Mutating a minibinder against a cyanobacterial acetyltransferase

The target was an acetyltransferase, a ribosomal protein N-acetylase from Cyanophyceae.

Target sequence: MLSQFPELETENLLLRQVNQSDAKAIFKHFSDKEVLRYHDLEAFTNIEQAKNIIASFYHKFHSQQMIRWGIAKKEDNVIIGTCGFHNWVQKSFQAEIGYELSQAYWRKGIMTEALTAMIKFGFKKMELNRITATVMLENIASMKLLENNGFVEEGVLREHGFWKGGFHDLKIFALLKKEALQYLKE

Starting minibinder: MLWALTFRDADGEEFTYIADTDDDDVDGEEAREFARYLAEQFGYVSVTVTPPTPEERRQYLSF

A model of the two together, with the target as the first chain:
């Protein structure tokens, strides 16, 4: 049970709680249709939606259902994406990750840096045994990212998702604690 | 259960969040506890907790 929001620090990033002062950055991030192309969330059209998702992050953490970090650059503390754990099944020592990053920061190693810290936290502090991710088959970049971080493909969940007017096949990946020794050293 | 948490700041501006609490939160006690917590975190001066209207229910985000 986490009583305080866990902030994580990496070489270039701060993974921190998103707050109301971040509403403009969150709105900019989630108003970009390309960022949300493969996600179950419609692009935001007003800042109240950003304030609402921030409140939801507080609520879900307060109720022990989800941890959603804002990914901030250390140099200016500006949120450029989010990442975290959801579908947390404590009895089974497992949780699912989700993430997205603003377009300007793609393919620069930033999400790998964030995921490394997050995965380490999951195995060490959340005591997880299994971390999963589900990804649309068209999202090649995300699948490559997961494979490069040691995740193993487990199969296709046919028409597992329904959003934006359609059913979607999702590929499921998993990483087990015993496979992730490089994250546990330190 | 869904509850509408309507916050008001010192300037009188409102912000409404649709909270999904436990199915047994029939009196809204969990919703009010969270409302007090969030008001303290964000500096709101008052909060009202009510059952959501049909329109407010449609605004619910299940992120």
């Amino acid at each position: 049970m986490l009583s305080q929001f866990p902030e994580l620090e990496t070489e270039n990033l701060l993974l921190r709680q998103v707050n109301q002062s971040d509403a403009k950055a969150i709105f900019k991030h989630f108003s970009d249709k390309e960022v949300l192309r493969y996600h179950d969330l419609e692009a935001f059209t007003n800042i109240e939606q950003a304030k609402n998702i921030i409140a939801s992050f507080y609520h879900k953490f307060h109720s022990q259902q989800m941890i959603r970090w804002g990914i901030a650059k250390k140099e200016d503390n500006v949120i450029i994406g989010t990442c975290g754990f959801h579908n947390w099944v404590q009895k089974s020592f497992q949780a699912e990750i989700g993430y997205e990053l603003s377009q300007a920061y793609w393919r620069k190693g930033i999400m790998t840096e964030a995921l490394t810290a997050m995965i380490k936290f999951g195995f060490k502090k959340m005591e997880l045994n299994r971390i999963t991710a589900t990804v649309m088959l068209e999202n090649i970049a995300s699948m490559k990212l997961l494979e490069n971080n040691g995740f193993v493909e487990e199969g296709v969940l046919r028409e597992h998702g329904f959003w934006k007017g359609g059913f979607h096949d999702l590929k499921i990946f998993a990483l087990l604690k015993k496979e992730a020794l490089q994250y546990l050293k330190e | 259960m869904l509850w509408a948490l309507t916050f008001r700041d010192a300037d009188g501006e409102e912000f409404t969040y649709i909270a999904d609490t436990d199915d047994d939160d029939v009196d809204g006690e969990e919703a009010r506890e969270f409302a007090r917590y969030l008001a303290e975190q964000f500096g709101y001066v008052s909060v009202t907790v009510t059952p959501p209207t049909p329109e407010e229910r449609r605004q619910y985000l299940s992120f």

Every structure here was predicted, and every verdict on binding was computed from those modelled interfaces rather than measured.

Round one made the mutation I18E on the binder's second strand, where isoleucine only grazed target N52. The variant ranked lower than its parent, the starting design. Glutamate found no lasting partner, and binder F63 lost touch with target R68. Its weaker preference for strands may have contributed.

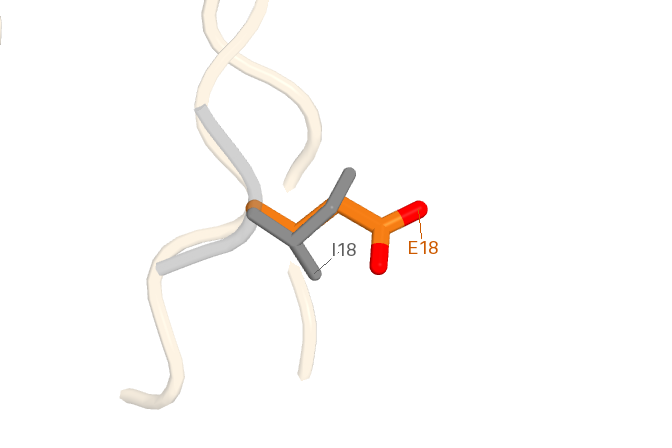
I18E, with the old side chain gray and the new one orange; target residues are blue in close-ups, though none is near enough here. Throughout, dashed lines are the polar contacts of just the one model drawn; the description keeps to bonds found in a majority of the models.

Round two tried F34Y in the binder's first helix, where phenylalanine lay against target Y58, H59 and H62. This design was predicted to bind better and became the parent. Tyrosine kept H59 and H62 and traded Y58 for target S63. Binder Y17 now reached target N52, binder L38 reached H59, and binder D20 formed a salt bridge with target K60. The benefit may therefore have come from a resettling of the wider interface.

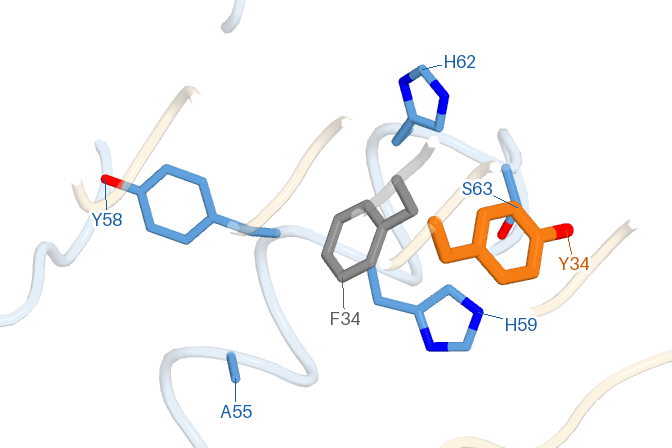
F34Y beside target A55, Y58, H59, H62 and S63.

Round three combined L38S and F63I. The helical L38 had touched target Y58 and H59, while F63, at the binder's tail, sat among target F30, L41, I53, F57 and R68. The pair ranked far lower, and the binder could not be placed reliably. Both mutations removed hydrophobic surface, a plausible cause, but their effects could not be separated.

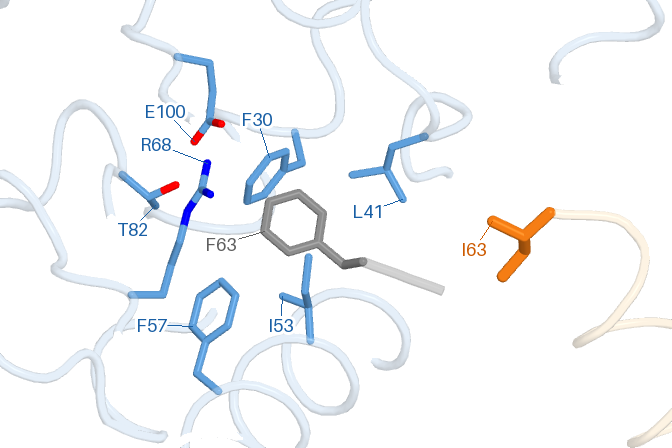
F63I, overlaid on the parent's pose, among target F30, L41, I53, F57 and R68.

In round four, D20Y replaced the strand aspartate that paired with target K60. Predicted binding was far worse, with no dependable arrangement of the complex. Tyrosine removed a charge and added a bulky ring, so the result did not establish that the salt bridge itself was essential.

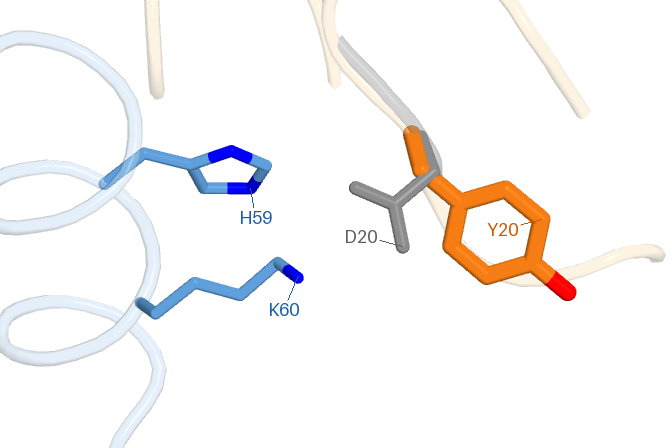
D20Y, overlaid on the parent's pose, near target H59 and K60.

Round five brought F15W to the same strand, where phenylalanine rested on K51, N52 and A55 of a target helix. It ranked far lower. Tryptophan touched the same residues, but the backbone hydrogen bond between binder T16 and target N52 vanished, and one appeared between binder D20 and target H59. Perhaps the larger ring displaced the strand.

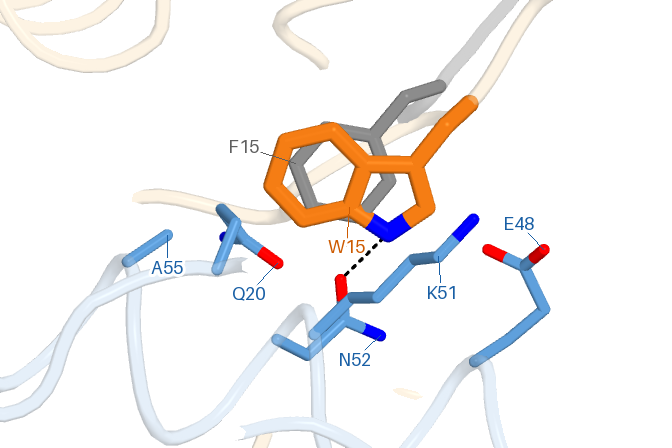
F15W with target Q20, E48, K51, N52 and A55.

Round six tested Q41R, at a helix position that leaned on target Y58. The design was predicted to bind far worse. No trustworthy pose emerged, so the contacts offered no explanation, though arginine's length or charge may have suited the spot poorly.

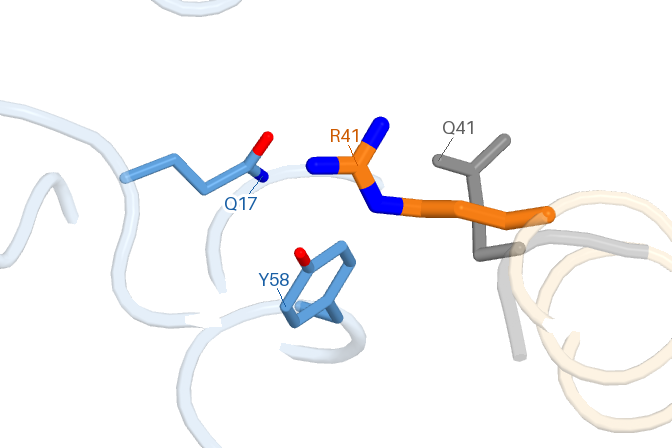
Q41R, overlaid on the parent's pose, near target Q17 and Y58.

Round seven made T16Q, at the strand residue with a backbone hydrogen bond to target N52. This ranked far below the parent, and the binder's placement became uncertain. Threonine branches at its beta carbon, which favors strands, but whether that shape or its hydroxyl mattered was unclear.

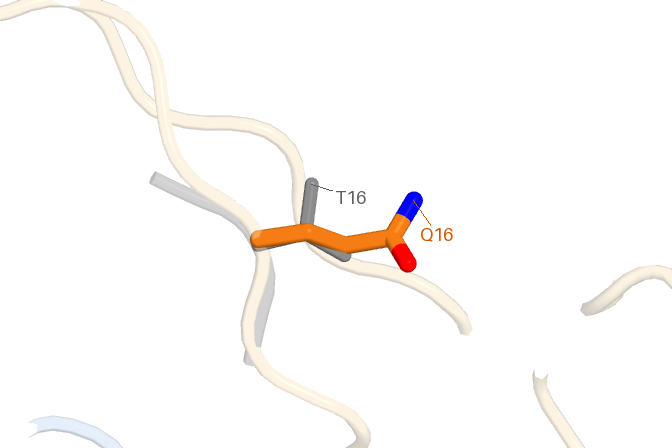
T16Q, overlaid on the parent's pose, with no target residue close enough to draw.

Round eight paired T16V, at that same link to N52, with Y37W, where the binder's helix met target Y58 and H62. Together they ranked far lower. Valine only brushed N52, while tryptophan retained both neighbors. The K60 salt bridge disappeared, as did a hydrogen bond from binder E33 to H62, although binder F63 gained a backbone hydrogen bond with target K60. A loosened strand or an oversized ring could have been responsible.

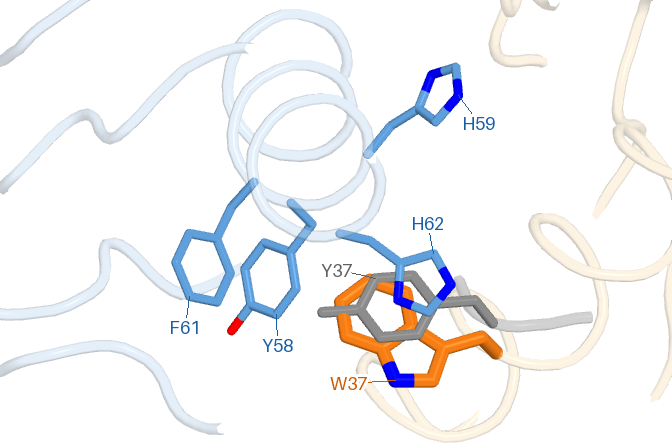
Y37W beside target Y58, H59, F61 and H62.

Round nine moved to the binder's tail loop with L61I. Leucine had contacted target F44, N52 and I53. The variant ranked higher, so the parent now carried both F34Y and L61I. Isoleucine lay against target F44 and Q49, binder I18 gained a backbone hydrogen bond with N52, and binder L38 let go of target H59. Shifting the side chain's branch may have freed N52 to engage the strand.

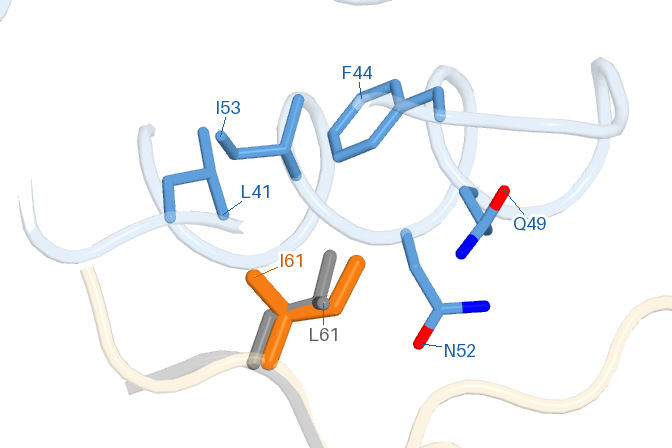
L61I among target L41, F44, Q49, N52 and I53.

Round ten tried F15W on this new parent, where F15 still met target K51, N52 and A55. It was predicted to bind worse. Tryptophan held K51 and N52 but lost A55, and the K60 salt bridge went too. In both backgrounds, the larger ring seemed a poorer match for this helix surface.

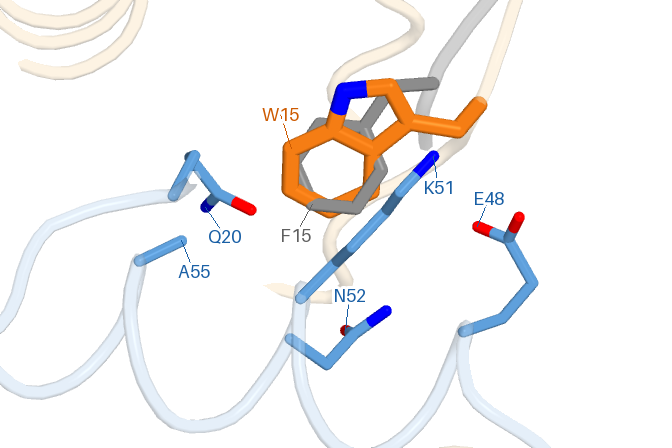
F15W near target Q20, E48, K51, N52 and A55.

Round eleven made F63L, where the terminal ring was surrounded by target F30, L41, I53, F57, M66 and R68. The ranking was essentially unchanged, and the parent kept F63. Leucine gave up L41 and M66 but held the rest, while binder I61 picked up target N52 and I53. Apparently this largely hydrophobic pocket did not require an aromatic ring.

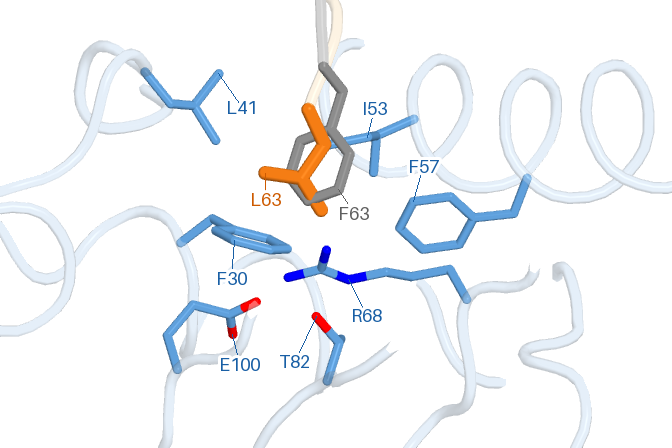
F63L among target F30, L41, I53, F57 and R68.

In round twelve, I61V shortened the side chain that touched target F44 and Q49. The design ranked lower. Valine merely skimmed target L41 and F44, and the K60 salt bridge was absent. It shares isoleucine's branching but is a carbon smaller, so it probably lacked the reach.

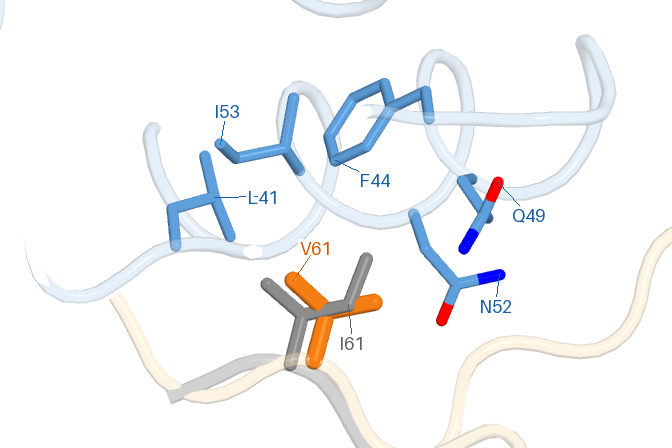
I61V with target L41, F44, Q49, N52 and I53.

Round thirteen introduced Y37H, replacing the tyrosine that lay across target Y58 and H62. Predicted binding became far worse. Histidine kept only H62, and the K60 salt bridge was lost. The smaller, more polar ring likely covered the target's aromatic surface less well.

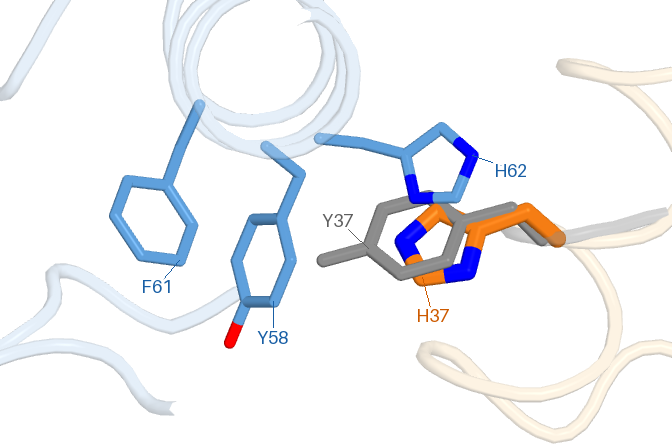
Y37H beside target Y58, F61 and H62.

Round fourteen tested F15V, at the strand's contact with target K51, N52 and A55. It ranked far lower and gave no reliable binding arrangement. Taken with the tryptophan results, this suggested a narrow size preference, with valine too short to cover the patch and tryptophan too bulky.

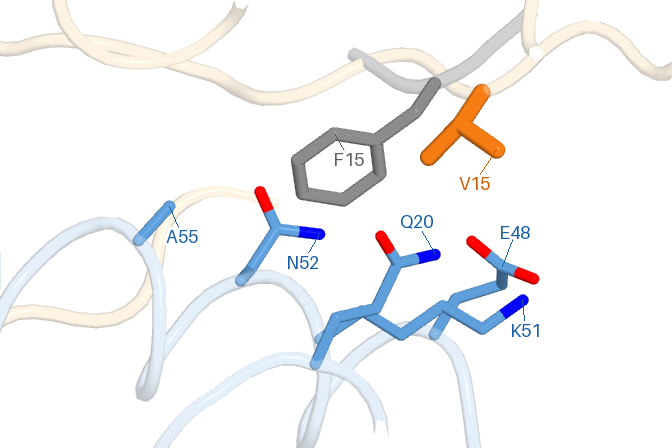
F15V, overlaid on the parent's pose, near target K51, N52 and A55.

Round fifteen made F42Q in the binder's helix, where the ring touched target Q20, A55 and Y58. The variant was predicted to bind far worse. Glutamine hardly reached Y58, binder F15 and Y17 slipped off target N52, and the K60 salt bridge broke. New contacts elsewhere, with target I53, H59 and K60, apparently could not make up for the missing hydrophobic ring.

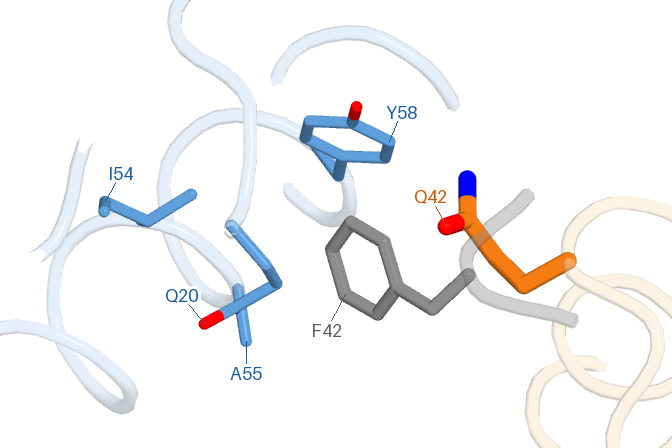
F42Q with target Q20, I54, A55 and Y58.

Round sixteen tried F42Y, adding just a hydroxyl to that ring beside target Q20, A55 and Y58. This also ranked far lower. Tyrosine kept Q20 and Y58 but lost A55, and both the K60 salt bridge and binder E33's hydrogen bond to target H62 disappeared. There may have been little room for a polar tip here.

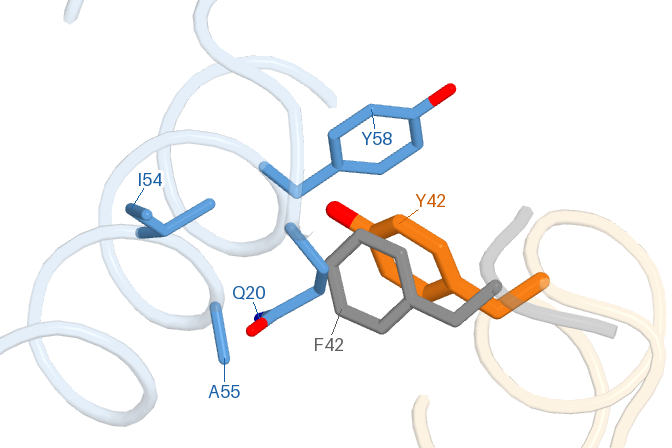
F42Y with target Q20, I54, A55 and Y58.

In round seventeen, L38F changed a helix leucine resting on target Y58. The design ranked below the parent. Phenylalanine added target A55, and contacts with target I53, H59 and K60 appeared elsewhere. However, binder Y17 lost target N52, E33 lost its hydrogen bond and D20 its salt bridge. The extra bulk may have shifted the helix at its neighbors' expense.

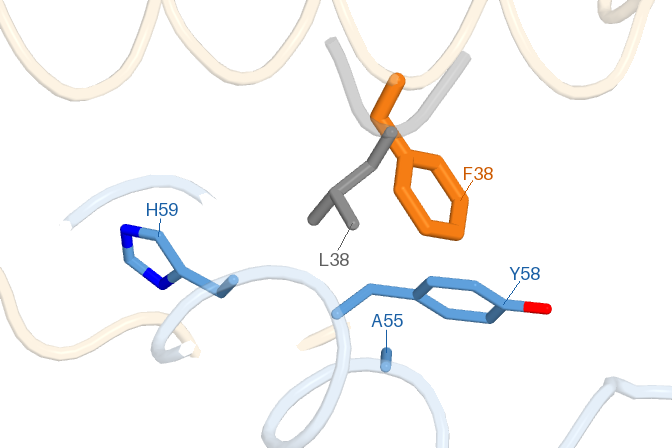
L38F beside target A55, Y58 and H59.

Round eighteen combined Y34I and A35G in the binder's helix. Y34 had touched target H59, H62 and S63, while A35 had no consistent partner. The pair was predicted to bind better and was kept. Isoleucine touched only H59, glycine made no lasting contact, and the K60 salt bridge was gone. These contacts did not explain the gain, and neither mutation was tested alone.

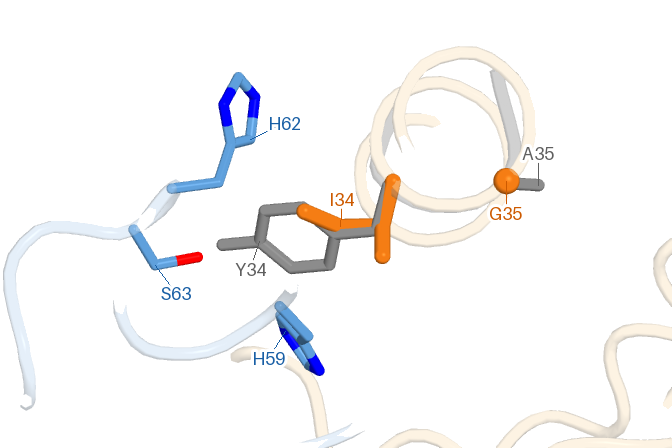
Y34I and A35G near target H59, H62 and S63.

That design was the best overall. It differed from the start by F34I, A35G and L61I, ranked far higher, and had a confidently predicted interface.

Final sequence: MLWALTFRDADGEEFTYIADTDDDDVDGEEAREIGRYLAEQFGYVSVTVTPPTPEERRQYISF

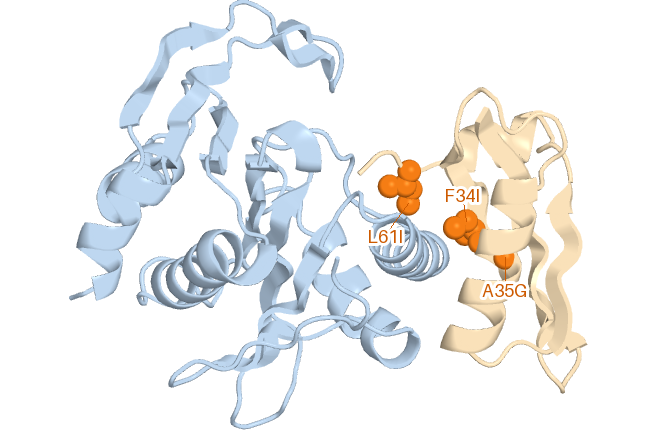
The whole final complex, with the target pale blue, the binder pale orange and side chains that differ from the start as orange spheres.

So what did this target want? The predictions favored a binder that held the target helix around N52 to H62 with both a strand and a helix. On the binder's strand, that meant phenylalanine at 15, Y17 against target A55, S56 and H59, and T16 and I18 making backbone hydrogen bonds with target N52. On the binder's helix, Y37, L38, Q41 and F42 gathered around target Y58, while E33 hydrogen-bonded to target H62. Position 34 did not need a ring, at least with glycine beside it. In the tail, isoleucine did best at 61, and either phenylalanine or leucine at 63 suited the pocket around target F30, I53 and F57.

The predictions disfavored resizing binder F15, adding polarity at 42, histidine at 37, phenylalanine at 38, arginine at 41, glutamine at 16, glutamate at 18 and tyrosine at 20. The salt bridge to target K60 vanished in many lower-ranked variants, but the best design lacked it too. Well-fitted hydrophobic side chains and an undisturbed strand appeared to matter more.